# Fitting a minibinder helix to a DUF1844 protein

An exposed phenylalanine, one helical turn from a glutamate, marks this site on the DUF1844 domain-containing protein from a Candidatus Bathyarchaeota archaeon. All structures and binding effects here are computed, not measured in a laboratory.

Target sequence: MSDPSGQPVELLQLDIEEILQFFISVTSTKSVLYLGANLTADQEPNKDLEKARISIDTTRMLVETLKPLISKEEAKQLNEVVSNLQLAYVKEAD

Starting minibinder, 90 residues: MDTKILAIITLVRFKYLVAFFRIKASPVLSPSVKRGFIKRLRDIFTEALDSVSNSDPDEAEEIFEEFEEKLKEVEKEEAKEERRERRRRR

Modelled complex:
């Protein structure tokens, strides 16, 4: 039951494209949190537009790095996530 | 896109990937059993994304709750299969 090596050992067992996909999911989720979204009923929104910009830019760079390693269909889906995050940022920054 | 719908899309992807990596990292499940669970997760994920994309924010919350229930069912079945495999090794 225990996880003796924790998260770092499990991550080292993954291929780089799997690591990138996981990081993209984390930074895109943080992006919506920093835009003020409420992901669960018991989580407080943590709106912070400066950090939202950082996490969105990071997500974009990670997606650009991952794109040559994945299918065109998945790349299109991830580009759409980035585009929607950028649009949401503009709406909140107004 | 509505910000709540975007948030649900990102969360569906995140929770799917957490479940995917948990199954992939299992030290006891055979590759064929892992492929079966991974196929179920992918189908659950794809269906949820499609449904959320065609929904309004209230419907999206309902879809997300159903998605989480389906993930919990896979997690329970994975845990049961792991216990069965450990008993075989004794």
């Amino acid at each position: 039951m225990s996880d003796p090596s924790g998260q770092p050992v499990e991550l080292l067992q993954l291929d780089i494209e799997e690591i990138l996909q996981f990081f993209i999911s984390v930074t895109s989720t943080k992006s919506v949190l920093y835009l003020g979204a409420n992901l669960t009923a018991d989580q407080e929104p943590n709106k912070d537009l400066e950090k939202a910009r950082i996490s969105i830019d990071t997500t974009r760079m990670l997606v650009e790095t991952l794109k040559p390693l994945i299918s065109k269909e998945e790349a299109k889906q991830l580009n759409e996530v980035v585009s929607n995050l950028q649009l949401a940022y503009v709406k909140e920054a107004d | 896109m509505d910000t709540k719908i975007l948030a649900i899309i990102t969360l569906v992807r995140f929770k799917y990937l957490v479940a995917f990596f948990r199954i992939k990292a299992s030290p006891v499940l055979s590759p064929s059993v892992k492929r079966g669970f991974i196929k179920r997760l992918r189908d659950i994920f794809t269906e949820a994304l499609d449904s959320v994309s065609n929904s309004d924010p209230d419907e999206a919350e309902e879809i997300f709750e159903e998605f989480e229930e389906k993930l919990k069912e896979v997690e329970k079945e994975e845990a049961k299969e792991e216990r069965r495999e450990r008993r075989r090794r004794r």

The binder's first helix runs from target V32 and N84 past that phenylalanine, F22, to E18. Each variant is made from and compared with the current lead, initially the starting design. Changes always refer to binder residues.

## Along the first helix

L17I+F21P changes a leucine lying against target Q21 and F22 and a phenylalanine touching L14, E18 and F22. It is predicted to be deleterious. The binder shifts and I17 adds target S25, but P21 meets only V9 and L14. Proline probably costs both aromatic packing and helix regularity.

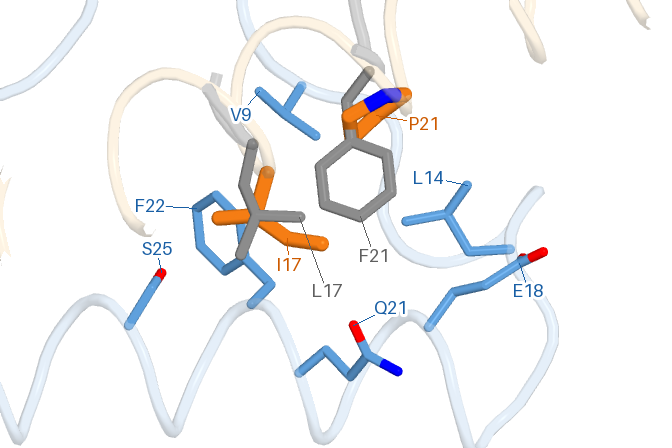
L17I+F21P, with old side chains in gray, new ones in orange, and target residues including L14, E18 and F22 in blue. In every panel, a dashed line is a polar contact in that particular model; the text follows the consensus of the predictions, so the two can differ.

In L6I+V18L, the original L6 nestles among target V32, N84 and L85, while V18 grazes F22. The modelled interface deteriorates sharply. Although L18 now rests on target F22, I6 keeps only N84, suggesting that isoleucine branches too near the backbone to fill leucine's space.

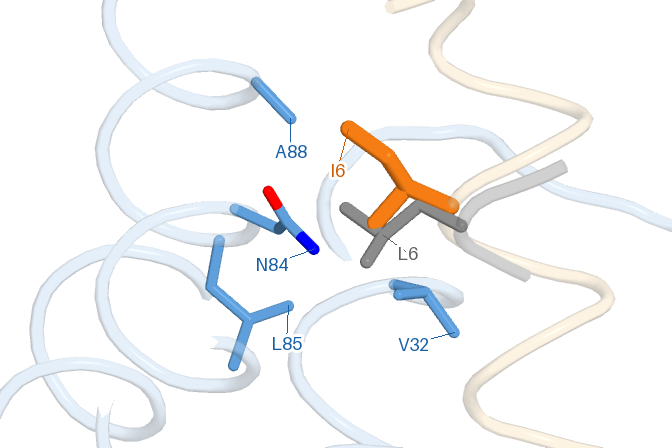
L6I beside target V32, N84 and L85.

F14Y adds a hydroxyl to a ring contacting target F22, S25 and V26. The change is predicted to be neutral and is not kept. Tyrosine has the same partners, so the hydroxyl apparently fits without contributing.

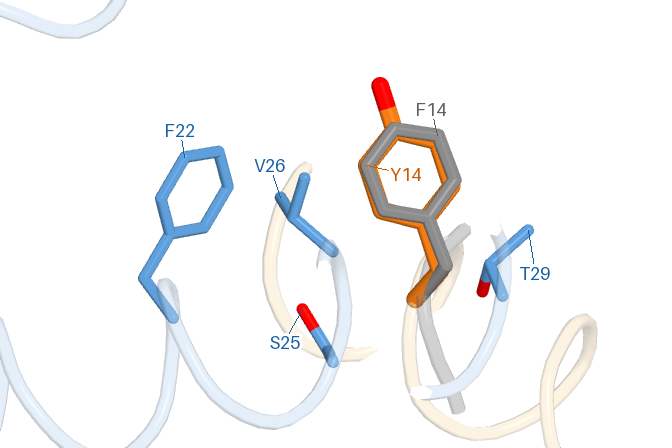
F14Y with target F22, S25 and V26.

M1R replaces the terminal methionine, which leans on target N84. This variant is expected to be a weaker binder. Arginine finds no lasting contact, perhaps because its charged tip prefers water.

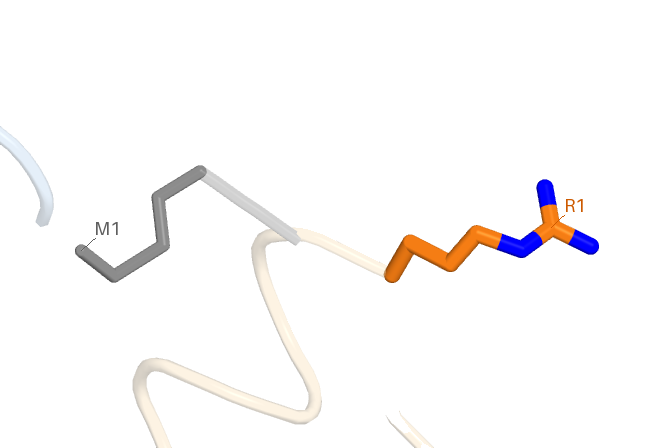
M1R, with the old binder overlaid on the new pose and no target residue near enough to draw.

L6W+K24R enlarges both the leucine among target V32, N84 and L85 and the lysine salt-bridged to E18. The calculation strongly disfavors it. R24 preserves the bridge and adds target L14, whereas W6 loses V32 and L85, and binder M1 leaves N84. The echo of L6I points to poor fit at position 6, though neither change is tested alone.

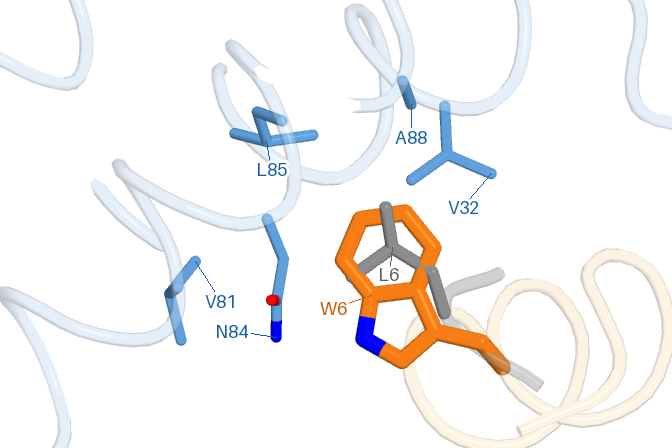
L6W among target V32, V81, N84 and L85.

## The middle of the site, around target S25 and T29

T10V swaps a hydroxyl for a methyl on a residue touching target S28. It is predicted to be beneficial and becomes the current lead. Valine keeps S28 and gains V32, plausibly because a nonpolar group of similar shape better suits that hydrophobic neighbor.

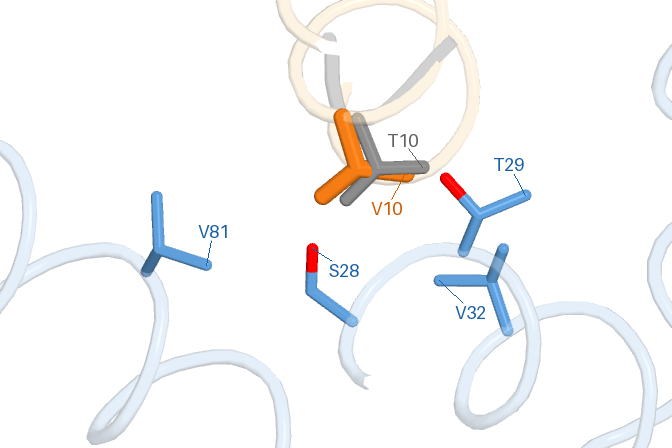
T10V near target S28, T29 and V32.

L11Y+F20Y replaces a leucine on target L39 and a phenylalanine that only brushes E18. The modelled interface improves, and both tyrosines are carried forward. Y11 spans target T29 and L39, while Y20 hydrogen-bonds to E18. Broader packing, a donor for the carboxylate, or both could account for the gain.

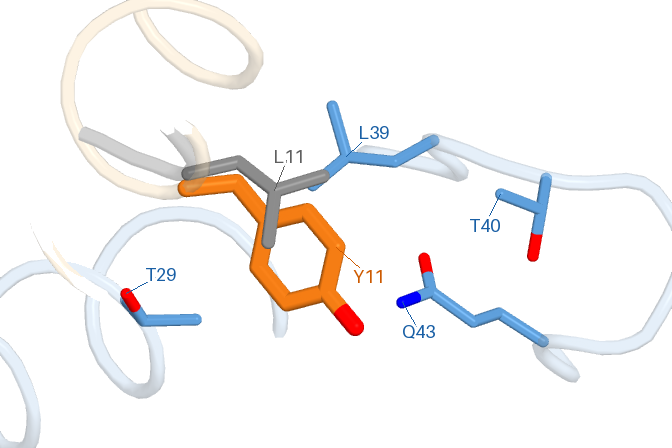
L11Y with target T29, L39 and Q43.

Y11L+R13K takes that ring away from target T29 and L39 and shortens an arginine lying along S25 and L78. The pair is predicted to be harmful. Binder L11 retains only L39, and K13 merely skims target Q21 and S25. Lost packing at either position may be responsible.

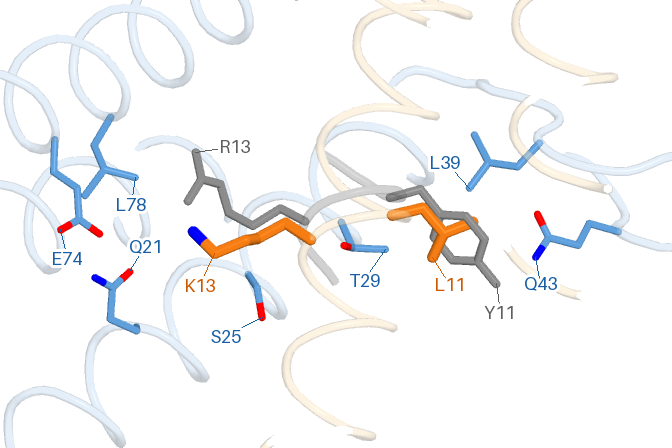
Y11L+R13K with target S25, T29, L39 and L78.

V10A+R13K combines the same arginine change with trimming the valine, which now contacts target S28, T29 and V32. A much weaker binder is expected. A10 has just a backbone hydrogen bond to target T29, K13 hardly reaches V81, and binder M1 loses N84. Shrinking side chains on adjacent turns probably leaves the center underpacked.

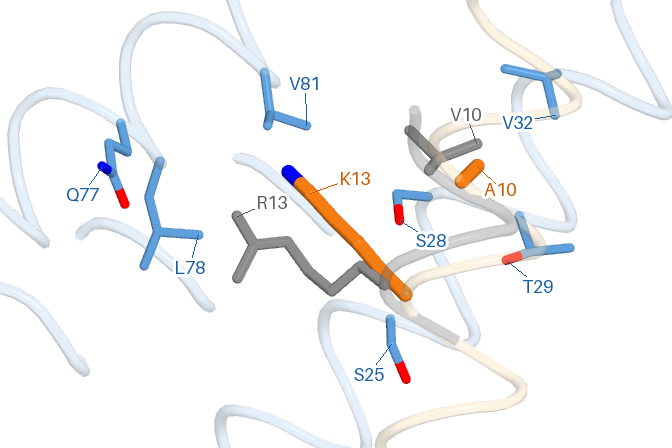
V10A+R13K facing target S28, T29, V32, L78 and V81.

## The flanks, near target V32, L78 and L14

A7R+F21A alters an alanine against target V32 and L39 and the ring over L14, E18 and F22. It is predicted to be strongly deleterious. The binder moves, R7 meets target A37 instead, and A21 makes only glancing contact. Binder L6 also loses V32, and F14 loses F22. Removing the ring and placing a charge beside nonpolar residues could each unseat the helix.

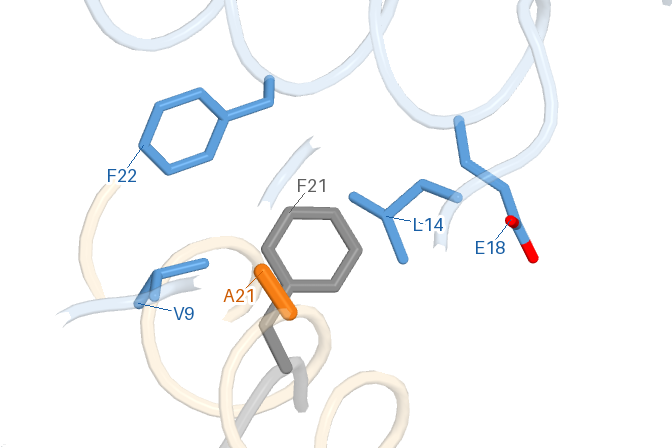
F21A opposite target L14, E18 and F22.

I9N+R13E changes an isoleucine just within reach of target V81 and the arginine on S25 and L78. The variant is disfavored by the calculation. N9 has no stable partner, E13 only grazes target S25, and Y20 loses its hydrogen bond to E18. Glutamate, like lysine, may lack the reach for L78, although the asparagine could also matter.

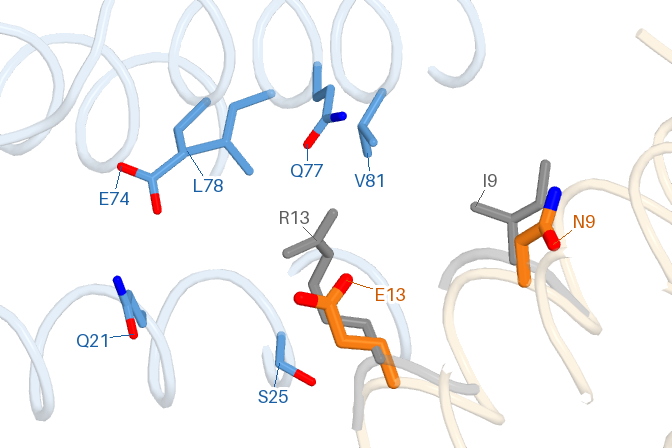
I9N+R13E with target S25, L78 and V81.

A7F+L17F puts rings in place of the alanine on target V32 and L39 and the leucine on Q21 and F22. The predicted effect is neutral, so the current lead stands. F7 contacts target V32 and A37, and F17 adds S25, but binder R13 loses its packing and F14 leaves F22. Gains and losses seem to cancel.

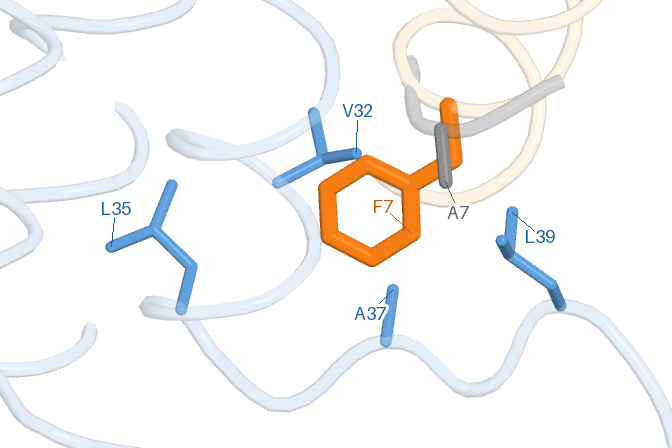
A7F beside target V32, A37 and L39.

T3L+A25L involves opposite ends of the helix: T3 lightly touches target A37 and A88, and A25 has no regular partner. The pair is predicted to be helpful and joins the current lead. L3 settles against target V32, L35 and A37, and L25 reaches L14, though binder A7 gives up L39. The leucines likely cover nonpolar surface that the shorter residues leave open.

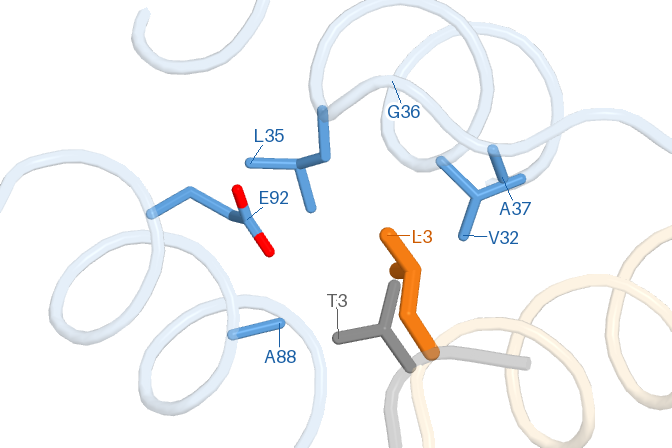
T3L with target V32, L35 and A37.

## Around target F22 and the neighboring rim

R22H changes a binder arginine with no persistent target contact. It is predicted to be harmless but brings no gain and is not adopted. Binder L25 picks up target Q13, while the histidine itself stays unengaged, which probably explains the indifference.

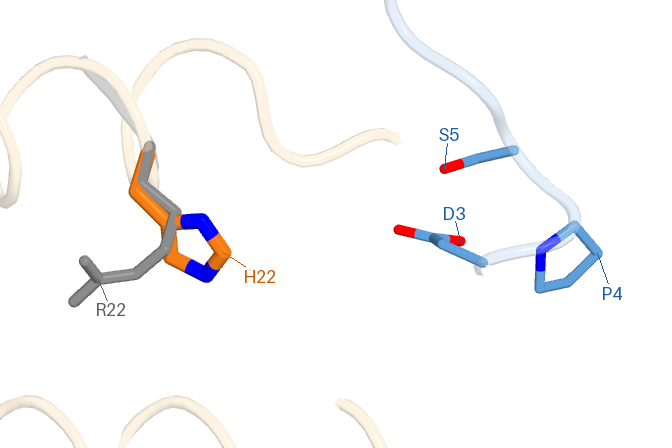
R22H near target D3, P4 and S5.

L17W+L49N changes the leucine on target Q21 and F22 and a second-helix leucine with no steady target partner. The calculation favors this variant, making it the current lead. In a shifted pose, W17 keeps both partners, N49 brushes target Q77 and Y20 lies closer against E18, while binder F14 loses F22. The broad indole may cover its patch better, but the contacts do not clearly explain the gain or assign it to either change.

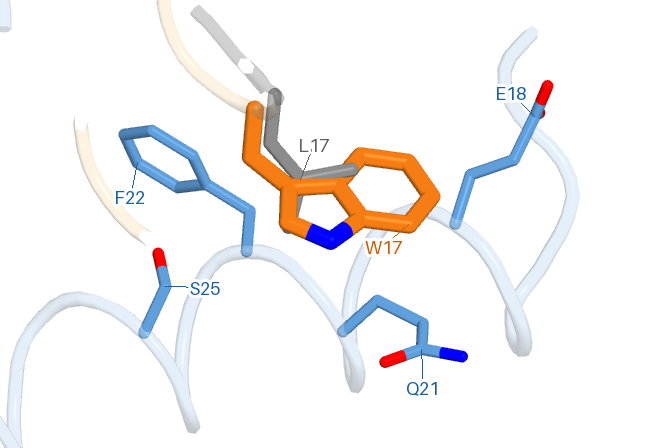
L17W with target E18, Q21, F22 and S25.

V10A+F21Y shortens the valine on target S28, T29 and V32 and adds a hydroxyl to the ring on L14, E18 and F22. The modelled interface deteriorates. A10 keeps target V32 and the backbone hydrogen bond to T29, Y21 retains only L14, and binder R13 trades L78 for S25. Thinner central packing and a displaced ring are both plausible causes.

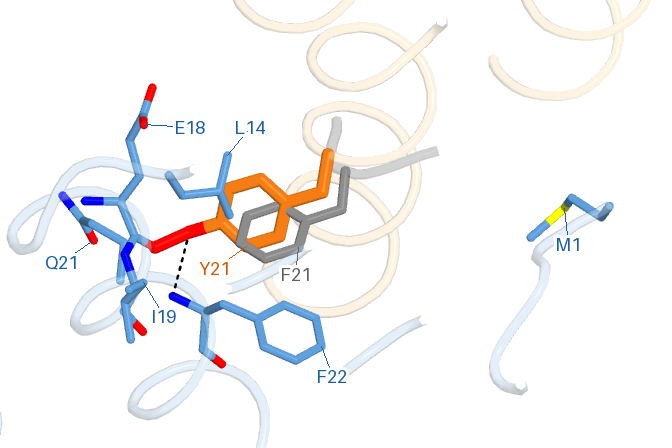
F21Y beside target L14, E18 and F22.

## What this target wants

The best design carries T3L+T10V+L11Y+L17W+F20Y+A25L+L49N. It is expected to be a much stronger binder than the start, and its interface is predicted with confidence.

Final sequence: MDLKILAIIVYVRFKYWVAYFRIKLSPVLSPSVKRGFIKRLRDIFTEANDSVSNSDPDEAEEIFEEFEEKLKEVEKEEAKEERRERRRRR

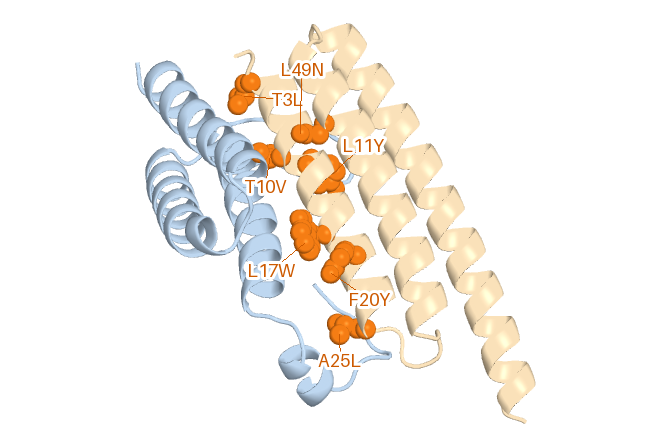
The final complex, with the target pale blue, the binder pale orange, and side chains that differ from the start as orange spheres.

The predictions favor a long, mostly nonpolar helical face. Near target V32, that means leucine at binder position 6 and valine at 10, the only improvement traced to a single change. Around target F22, they favor phenylalanine at 21, with either phenylalanine or tyrosine acceptable at 14. M1 on target N84, R13 on L78 and the K24 salt bridge to E18 persist from the start.

The other favored residues come in pairs and share the credit: leucines at 3 and 25 extending both ends, tyrosines at 11 and 20 that finally hydrogen-bond to target Q43 and E18, and W17 with N49.

The calculations argue against arginine at position 1. On the evidence of paired changes, they also discourage isoleucine or tryptophan at 6, alanine at 10, lysine or glutamate at 13, and proline, alanine or even tyrosine at 21. Extra bulk is favored where it reaches new surface while leaving L6, V10 and F21 seated.